Interface mutations in an antibody Fv modelled against a dynein light chain

Target, a dynein light chain from Chironomini (possibly a single domain): MAPQIDKGEIDKILTEKIEKILAEEKEFKNGKVKRWSDNIIRECLRELVKLQKPYKFIVTCIINQRCGNGLYQYVSCFSDPTKDIITTMHWKNDIIHCIVSVYALPVL

Starting Fv: VH: QVQLQQSGGGSVKPGGSLKLSCSASGFDLTSSSLSWVRQTPEKRLEWVASMNNKGNAVYPDTVKGRFTISRDTVKNIVYLQMSSLRSEDTAMYYCVRLRISSSYWGQGTTVTVSS VL: DVLLTQTPLSLPVSLGEQASISCRSSQSIDESNGGISLEWYLQKPGQSPKLLIYKISLRASGVPDRFSGSGSGTDFTLKISRVEAEDLGIYYCFQERDYRWTFGGGTKLEIK

Predicted starting complex, target first:
Amino acid sequence: MAPQIDKGEIDKILTEKIEKILAEEKEFKNGKVKRWSDNIIRECLRELVKLQKPYKFIVTCIINQRCGNGLYQYVSCFSDPTKDIITTMHWKNDIIHCIVSVYALPVL
Amino acid sequence: QVQLQQSGGGSVKPGGSLKLSCSASGFDLTSSSLSWVRQTPEKRLEWVASMNNKGNAVYPDTVKGRFTISRDTVKNIVYLQMSSLRSEDTAMYYCVRLRISSSYWGQGTTVTVSS
Amino acid sequence: DVLLTQTPLSLPVSLGEQASISCRSSQSIDESNGGISLEWYLQKPGQSPKLLIYKISLRASGVPDRFSGSGSGTDFTLKISRVEAEDLGIYYCFQERDYRWTFGGGTKLEIK
């Protein structure tokens, strides 16, 4: 059995990369959303691969403008909770709400 | 690199006024909130003012009406104007920028209010 | 406003001993909203406070793994598994809601 990834370490990676990309943005722009999400996903995957564990990683990113309306994401999986890691990080500042999920699935 | 460089402070008698400055570098005040926190001689940390990225201010009741947070977005400086000072306002004052995974504190500025 | 109550106020320890500090909030603190949650700070003598733990349990950059945060709802704990001399100082719990900040009263960690 390959050693299991620490969920707390994934949560830290997600938070730090979201902040790196989004925290200094002055305004929400629809035209930047693809670039922001692509950068967040790429940076998260780069750090996850550095953990050197035999996992497949799926990273999803939702970026929404904060305007007072709610945003909800629900996930259901058929999974093995003793082996699979599924975590979702909510991040917000004054102008942006960002939700990033990581699905870490062992390959063996 | 985010840095917060503070200036101002000093000694004043009760009823006096002081203005503190916090020069921000590495980020723009229009993209972030900034706050003032004081540490009393008893080592309590007390929040005294916040300003959001739009320039709106919030204060606790203990200083409302006596303290005013303001900013100069061209010079990237946040101010704390303190008036009607009391002995209980004696403290080390910090300007602080919060992020989710990090925080940035100025070096601190001492304010002493005594007769 | 959310009140934070820390215990103990003073915590004398021997080097290498475990330490545990409690913080109780007057209202539930929910990390799922994506904003600031329950945090822990350490202030060493002559320094400004430094972030140790954010979002209840996540260590800030450069913080050793002997520091751990836990809790939910209104009850939160900071643990130091093996106290070192550099860990001495005053610990504060902290929360922010709608730009209003609250600190715990502080816990002084000191040598017996």
């Amino acid at each position: 059995m390959a050693p299991q990834i620490d969920k707390g370490e994934i949560d830290k990676i997600l938070t730090e990369k979201i902040e790196k990309i989004l925290a200094e943005e002055k305004e929400f722009k629809n035209g930047k959303v693809k670039r922001w999400s692509d950068n967040i996903i790429r940076e998260c995957l780069r750090e996850l691969v550095k953990l050197q564990k035999p996992y497949k990683f799926i990273v999803t990113c939702i970026i929404n403008q904060r305007c007072g309306n709610g945003l909800y994401q629900y996930v259901s999986c058929f999974s093995d909770p003793t082996k699979d890691i599924i975590t979702t990080m909510h991040w917000k500042n004054d102008i942006i709400h960002c939700i990033v999920s990581v699905y870490a699935l062992p390959v063996l | 690199q985010v840095q917060l460089q503070q200036s101002g402070g000093g000694s004043v008698k009760p009823g006096g006024s002081l203005k503190l400055s916090c020069s921000a570098s590495g980020f723009d005040l229009t993209s972030s909130s900034l706050s003032w926190v004081r540490q009393t001689p008893e080592k309590r940390l007390e929040w005294v003012a916040s300003m959001n990225n739009k320039g709106n201010a919030v204060y606790p009741d203990t200083v409302k009406g006596r303290f005013t947070i303001s900013r100069d977005t061209v010079k990237n400086i946040v101010y704390l104007q303190m008036s009607s000072l009391r002995s209980e306002d004696t403290a080390m004052y910090y300007c602080v920028r919060l992020r989710i995974s990090s925080s940035y504190w100025g070096q601190g500025t001492t304010v002493t209010v005594s007769s | 406003d959310v009140l934070l109550t820390q215990t103990p106020l003073s915590l004398p320890v021997s080097l290498g001993e475990q330490a545990s500090i409690s913080c109780r909030s007057s209202q539930s603190i929910d990390e799922s909203n994506g904003g600031i949650s329950l945090e822990w700070y350490l202030q060493k003598p002559g320094q400004s406070p430094k972030l140790l733990i954010y979002k209840i349990s996540l260590r800030a950059s450069g913080v050793p793994d002997r520091f751990s945060g836990s809790g939910s709802g209104t009850d939160f704990t900071l643990k130091i598994s093996r106290v070192e001399a550099e860990d001495l100082g005053i610990y504060y719990c902290f929360q922010e809601r709608d730009y209003r900040w609250t600190f715990g009263g502080g816990t002084k960690l000191e040598i017996k």

The prefixes H: and L: mark the antibody's heavy and light chains, each numbered sequentially, and unprefixed residues belong to the target. The site spanned a helical face (Asp11, Lys12, Thr15, Glu19), the loop after it (Glu24, Lys26), a strand (Met89 to Lys92) and a second loop carrying Asp94. All structures and binding effects were computed, not measured, and may be mistaken. Each round was compared with the baseline, the best design up to that point.

Round 1 tested H:p.Ser101Glu in CDR-H3, where the serine hydrogen-bonded to Glu19 through both backbone and side chain. The variant was predicted to lose much of the baseline's strength, and no reliable pose emerged. Replacing a hydroxyl donor with a carboxylate probably set like charges against each other at Glu19.

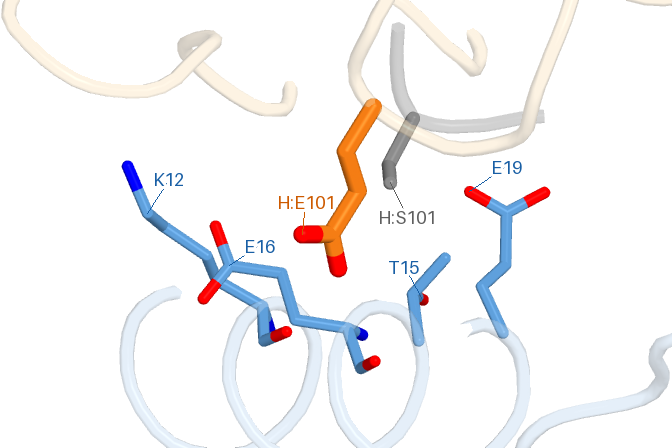
H:p.Ser101Glu overlaid on the baseline pose near Lys12, Thr15, Glu16 and Glu19, with the old side chain gray, the new one orange and target residues blue. In every panel, a dashed line is a polar contact in that particular model; the text goes by what most predictions agree on, which may be fewer bonds.

Round 2 introduced H:p.Ser31Trp in CDR-H1, replacing a serine that rested against Lys26. The predicted change in binding was a decrease. The variant could not be placed with confidence, so the cause was uncertain, though an indole may be too bulky beside this loop.

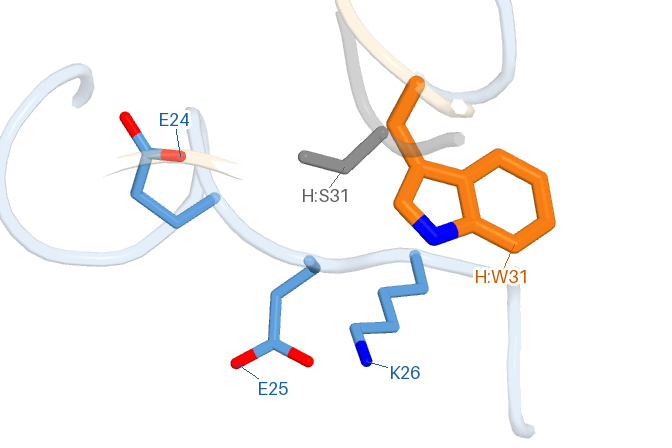
H:p.Ser31Trp with Glu24, Glu25 and Lys26.

Round 3 combined H:p.Phe27Lys, H:p.Arg97Pro, L:p.Arg59Asp and L:p.Ser61Leu. H:Phe27 grazed Glu24, with which H:Arg97 formed a salt bridge. In CDR-L2, the backbone of L:Arg59 hydrogen-bonded to Lys12, and L:Ser61 lay at the edge of that lysine's reach. With these mutations, the model gave far looser binding and no dependable pose. Proline could not have kept the salt bridge and might have distorted the base of CDR-H3, but no single mutation could be blamed.

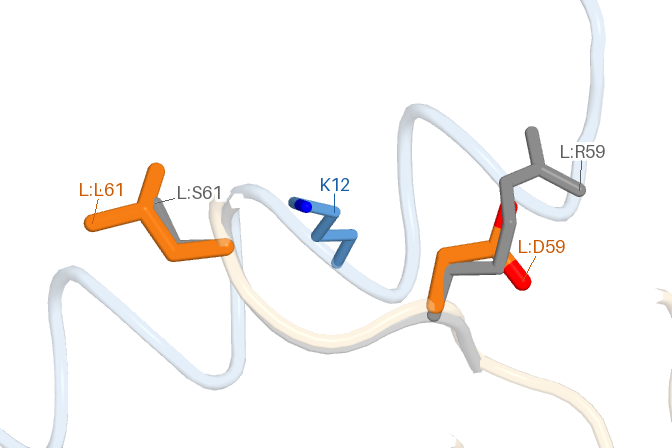
L:p.Arg59Asp and L:p.Ser61Leu overlaid on the baseline pose near Lys12.

Round 4 tested H:p.Ser101Thr, again at the serine bonded to Glu19. The mutation was predicted to favor complex formation and became part of the baseline. Threonine kept the hydrogen bonds and also packed against Thr15, Glu16 and Glu19, while L:Lys55 gained a hydrogen bond to the His90 backbone. The added methyl group probably filled space along the helix without displacing the hydroxyl.

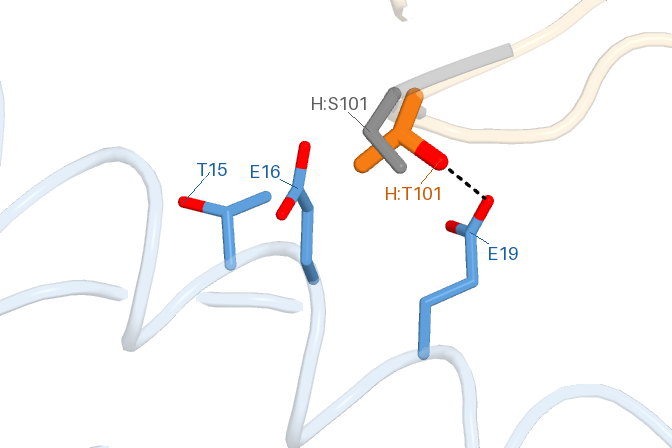
H:p.Ser101Thr with Thr15, Glu16 and Glu19.

Round 5 combined H:p.Asn53His, H:p.Thr101Ser, H:p.Ser102Arg and L:p.Gly35Phe. H:Asn53, in CDR-H2, lay against Asp94 and bonded to it through its backbone, and H:Thr101 held the helix. H:Ser102 only brushed Glu19, as L:Gly35 in CDR-L1 did Lys92. Set against the baseline, the variant was a much weaker predicted binder. The histidine reached Ile95 but lost the bond to Asp94, the phenylalanine leaned on Lys92 and His97, and the arginine stayed marginal. H:Ser101 gave up the threonine's packing, H:Ile100 left Thr15, and H:Arg99 lost its packing and salt bridge with Glu19. A looser grip on the helix plausibly outweighed the contacts gained elsewhere.

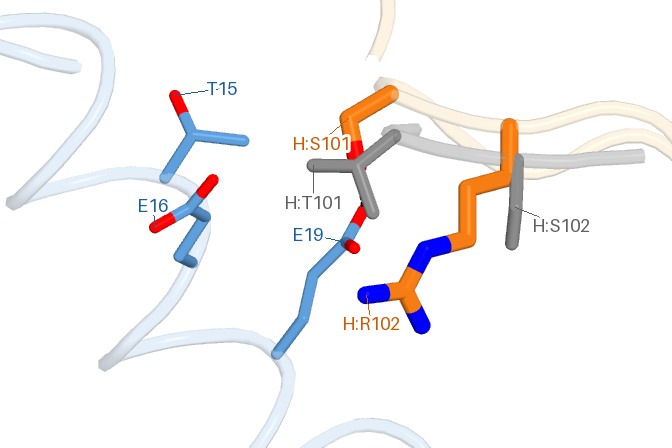
H:p.Thr101Ser and H:p.Ser102Arg with Thr15, Glu16 and Glu19.

Round 6 paired H:p.Asn52Arg with L:p.Gly34Asp. The asparagine had only slight contact with Asp94, and the glycine made a main-chain hydrogen bond with the backbone of Lys92. With both mutations made, the Fv was expected to bind far worse, and its placement was unresolved. A side chain at L:34 might have hindered the close approach to the strand, or the arginine might have crowded the Asp94 loop.

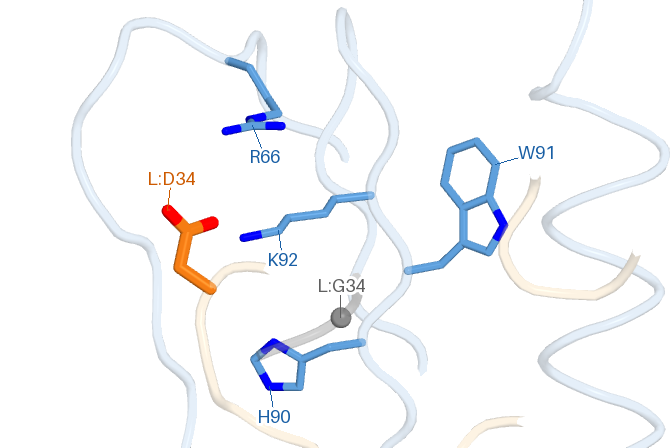
L:p.Gly34Asp overlaid on the baseline pose near Arg66, His90, Trp91 and Lys92.

Round 7 paired H:p.Ser33Thr with H:p.Arg99Leu. The serine's backbone hydrogen-bonded to Asp94, while the arginine packed against Glu19 and formed salt bridges with Glu19 and Glu24. The modelled interaction gained strength over the baseline, and both mutations were carried forward. H:Thr33 bonded to Asp94 through its side chain, and H:Leu99 lay against Glu19 and Ala23. H:Ser31 now packed against Glu24, H:Ser102 bonded to Glu19 and the L:Asn33 backbone bonded to Lys92, although L:Ser32 lost a backbone bond to His90. Exposed salt bridges often yield little once desolvation is paid for, so nonpolar packing may have been a fair exchange, but the two mutations were not tested separately.

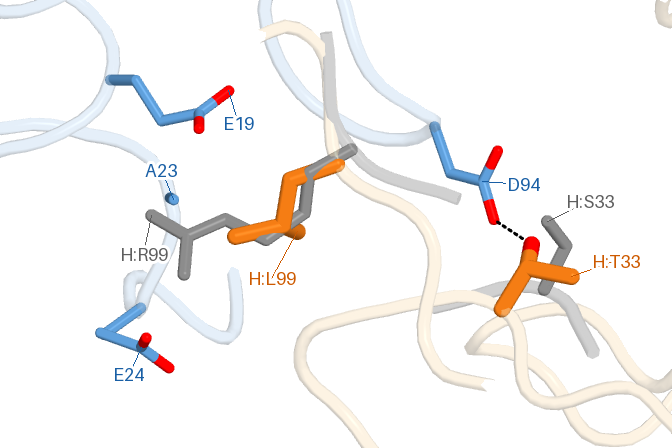
H:p.Arg99Leu and H:p.Ser33Thr with Glu19, Ala23, Glu24 and Asp94.

Round 8 tested H:p.Leu98Lys, at a CDR-H3 position with no persistent target contact. Predicted binding showed essentially no change, and the baseline stood. The lysine made no lasting contact either, presumably leaving its charge too far from the target's acidic residues to matter.

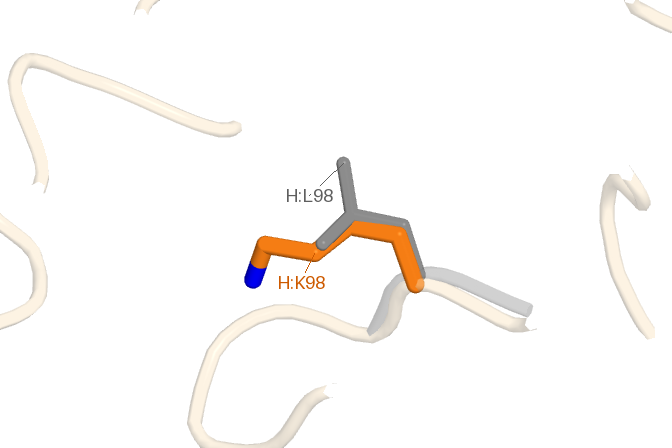
H:p.Leu98Lys, with no target residue near enough to be drawn.

Round 9 introduced L:p.Ser57Tyr in CDR-L2, where the serine did not consistently reach the target. The model showed binding holding about steady, and the mutation was not kept. The tyrosine packed against Asp11 and hydrogen-bonded to it, and L:Leu58 gained contact with Lys12. These contacts at the rim may have been worth no more than the water they displaced.

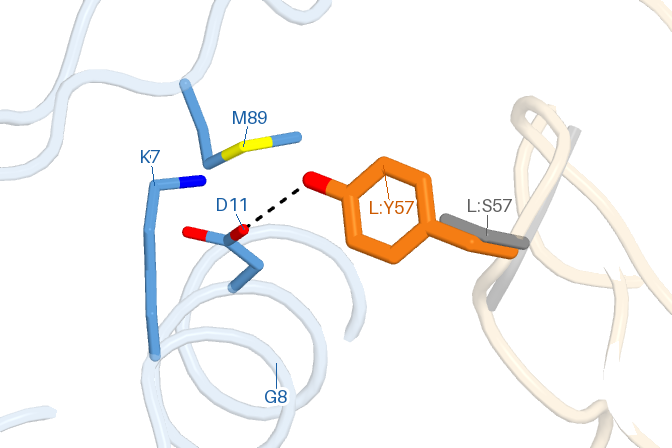
L:p.Ser57Tyr with Lys7, Gly8, Asp11 and Met89.

Round 10 paired L:p.Tyr54Arg with L:p.Arg59Asp. The framework tyrosine rested on Thr15, and the arginine's backbone bonded to Lys12. The pair was predicted to disfavor complex formation strongly and yielded no trustworthy pose. Losing the aromatic ring over Thr15 was one plausible cause. Another was the charge reversal near a largely acidic helix, which was shared with round 3 but never tested alone.

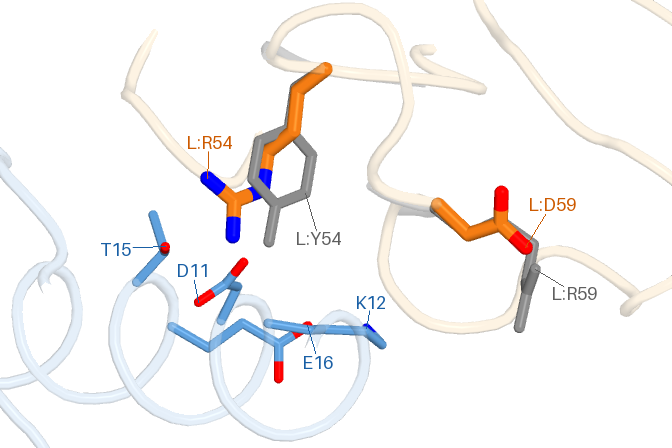
L:p.Tyr54Arg and L:p.Arg59Asp overlaid on the baseline pose near Asp11, Lys12, Thr15 and Glu16.

Round 11 combined H:p.Asn53Ile, H:p.Ile100Ser, H:p.Thr101Ser and L:p.Leu58Tyr. H:Asn53 engaged Asp94, H:Ile100 packed against Trp91 with its backbone bonded to Glu19, H:Thr101 held the helix, and L:Leu58 lay on Asp11. The variant was a far weaker predicted binder than the baseline. H:Ile53 kept the Asp94 contacts and added Ile95, and L:Tyr58 added a hydrogen bond to Asp11. However, H:Ser100 traded packing on Trp91 for a hydrogen bond, H:Ser101 retained packing only on Thr15, and H:Ser102 lost its bond to Glu19. Stripping nonpolar surface from CDR-H3 was the likeliest cost, in keeping with the advantage of threonine in round 4.

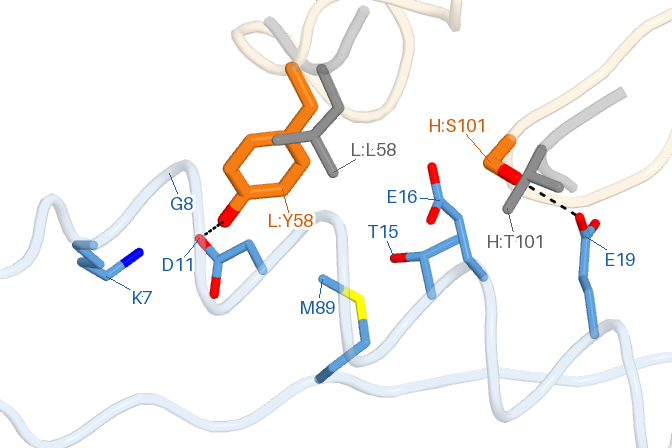
H:p.Thr101Ser and L:p.Leu58Tyr with Asp11, Thr15, Glu16, Glu19 and nearby residues.

Round 12 tested H:p.Ser31Lys, at a serine that by then sat against Glu24. With this mutation, the Fv was expected to bind worse. The lysine packed against Glu24 and Lys26 and bonded to the Glu24 backbone, but formed no salt bridge. Meanwhile H:Asp28 lost its packing on Lys26, and H:Asn53 lost its backbone bond to Asp94. Together with round 2, this suggested that large side chains at H:31 disturb neighbouring contacts.

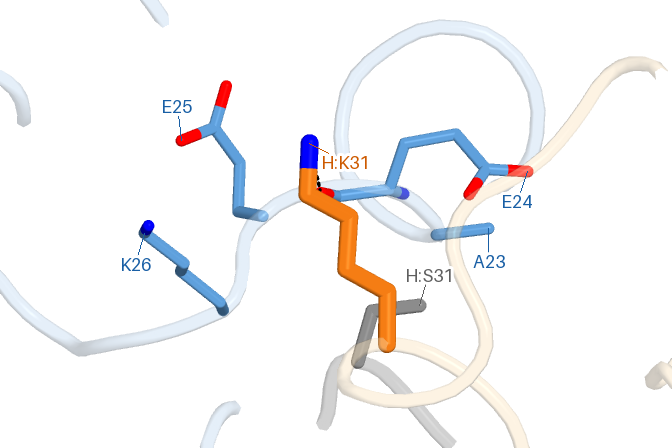
H:p.Ser31Lys with Ala23, Glu24, Glu25 and Lys26.

Round 13 combined H:p.Asn53Arg, L:p.Leu58Ile, L:p.Ser61Leu and L:p.Tyr99Phe. H:Asn53 and the CDR-L3 residue L:Tyr99 both packed against Asp94 and hydrogen-bonded to it. L:Leu58 lay on Asp11, and L:Ser61 skimmed Lys12 and Glu16. The modelled interaction lost strength against the baseline. H:Arg53 formed a salt bridge with Asp94 and reached Ile95, L:Ile58 added contact with Lys12, and L:Leu61 remained peripheral. Yet the hydrogen bonds to Asp94 from H:53, L:99 and H:Thr33 all disappeared, and the phenylalanine, lacking a hydroxyl, scarcely met the aspartate. The salt bridge apparently did not make up for that network.

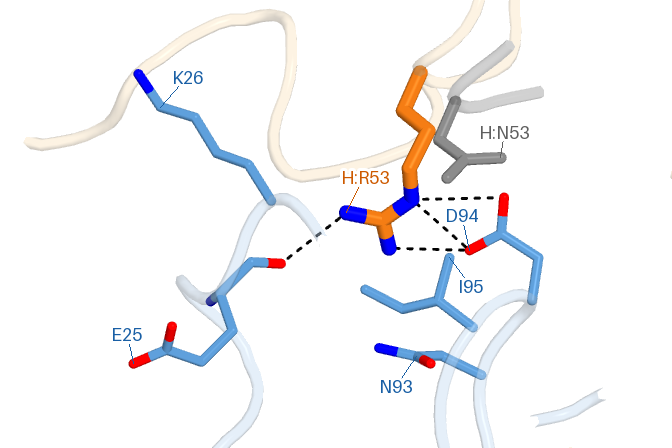
H:p.Asn53Arg with Lys26, Asn93, Asp94, Ile95 and nearby Glu25.

Round 14 combined H:p.Leu99His, H:p.Ile100Leu, H:p.Thr101Ile and L:p.Tyr99Leu. The three heavy-chain residues together covered Thr15, Glu16, Glu19, Ala23 and Trp91, and the tyrosine bonded to Asp94. The predicted change in binding was a large decrease, with no credible pose. The set removed the hydroxyls serving Glu19 and Asp94 while reshaping CDR-H3, and any of these changes could have contributed.

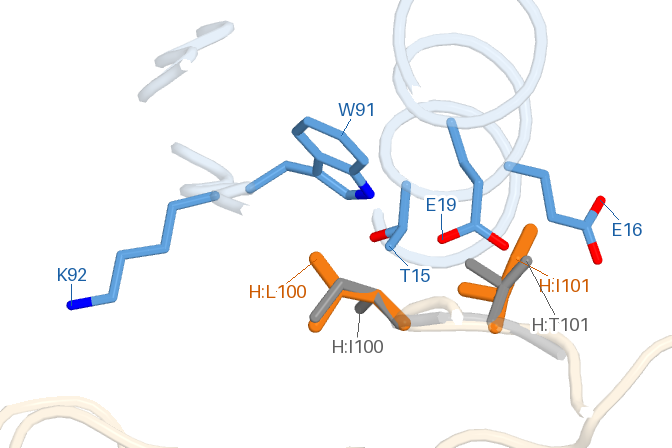
H:p.Ile100Leu and H:p.Thr101Ile overlaid on the baseline pose near Thr15, Glu16, Glu19, Trp91 and Lys92.

Round 15 combined H:p.Ser32Thr, H:p.Ile100Val, H:p.Ser102Lys and L:p.Gly35Glu. H:Ser32 had no stable target contact, H:Ile100 packed against Trp91 with its backbone bonded to Glu19, H:Ser102 also bonded to Glu19, and L:Gly35 grazed Lys92. With these mutations, the model gave tighter binding, and all four were kept. H:Val100 packed against both Thr15 and Trp91 and retained the backbone bond, while L:Glu35 formed a salt bridge with Lys92. H:Thr32 and H:Lys102 only brushed Asp94 and Glu19, respectively. CDR-L1 exchanged the backbone bonds from L:Asn33 and L:Gly34 to Lys92 for bonds from L:Ser32 to His90 and L:Asn33 to Tyr72, and H:Thr33 gained a backbone bond to Asp94. The valine's fit and the new charge pair were plausible contributors, though neither was isolated.

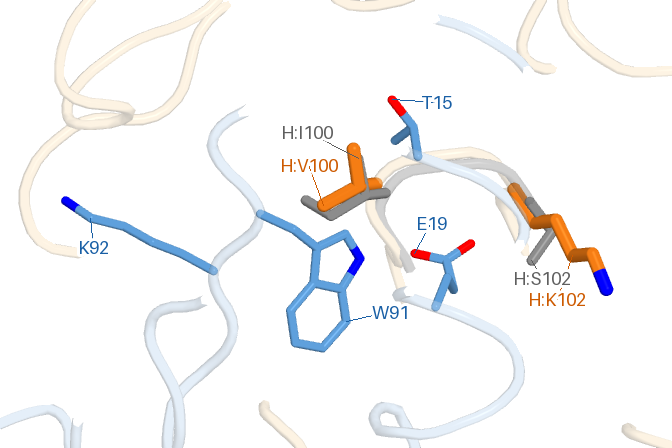
H:p.Ile100Val and H:p.Ser102Lys with Thr15, Glu19, Trp91 and Lys92.

The round 15 variant was the best design overall, with a confidently modelled interface and far stronger predicted binding than the starting Fv. It carried H:p.Ser32Thr, H:p.Ser33Thr, H:p.Arg99Leu, H:p.Ile100Val, H:p.Ser101Thr, H:p.Ser102Lys and L:p.Gly35Glu.

Final Fv: VH: QVQLQQSGGGSVKPGGSLKLSCSASGFDLTSTTLSWVRQTPEKRLEWVASMNNKGNAVYPDTVKGRFTISRDTVKNIVYLQMSSLRSEDTAMYYCVRLLVTKSYWGQGTTVTVSS VL: DVLLTQTPLSLPVSLGEQASISCRSSQSIDESNGEISLEWYLQKPGQSPKLLIYKISLRASGVPDRFSGSGSGTDFTLKISRVEAEDLGIYYCFQERDYRWTFGGGTKLEIK

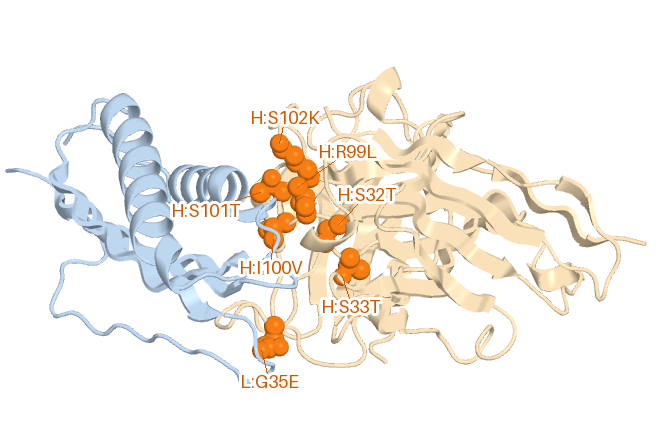
The whole final complex, with the target pale blue, the Fv pale orange and side chains that differ from the start shown as orange spheres.

Taken together, the predictions favored a binder centred on Glu19, with H:99 to H:101 carrying the core of the interface. Threonine at H:101, supplying both a hydroxyl and a methyl group, was the only improvement demonstrated in isolation. Beside it, the best design used aliphatic side chains, leucine at H:99 against Ala23 and valine at H:100 against Thr15 and Trp91. Asp94 appeared best served by neutral hydrogen-bonding residues such as H:Thr33 and H:Asn53, with L:Tyr99 alongside. Complementary charges lay around this core, pairing H:Arg97 with Glu24, H:Asp28 with Lys26 and L:Glu35 with Lys92, while L:Tyr54, L:Lys55, L:Leu58 and L:Arg59 held Thr15, Met89, Asp11 and Lys12, respectively.

The predictions argued against an acidic residue at H:101 and large side chains at H:31. On the weaker evidence of combined mutations, they also disfavored serine at H:100, loss of the L:Tyr54 ring or the L:Tyr99 hydroxyl, and aspartate at L:34 or L:59. Adding a charge out of the target's reach, or an extra contact with Asp11 at the rim, brought no predicted benefit.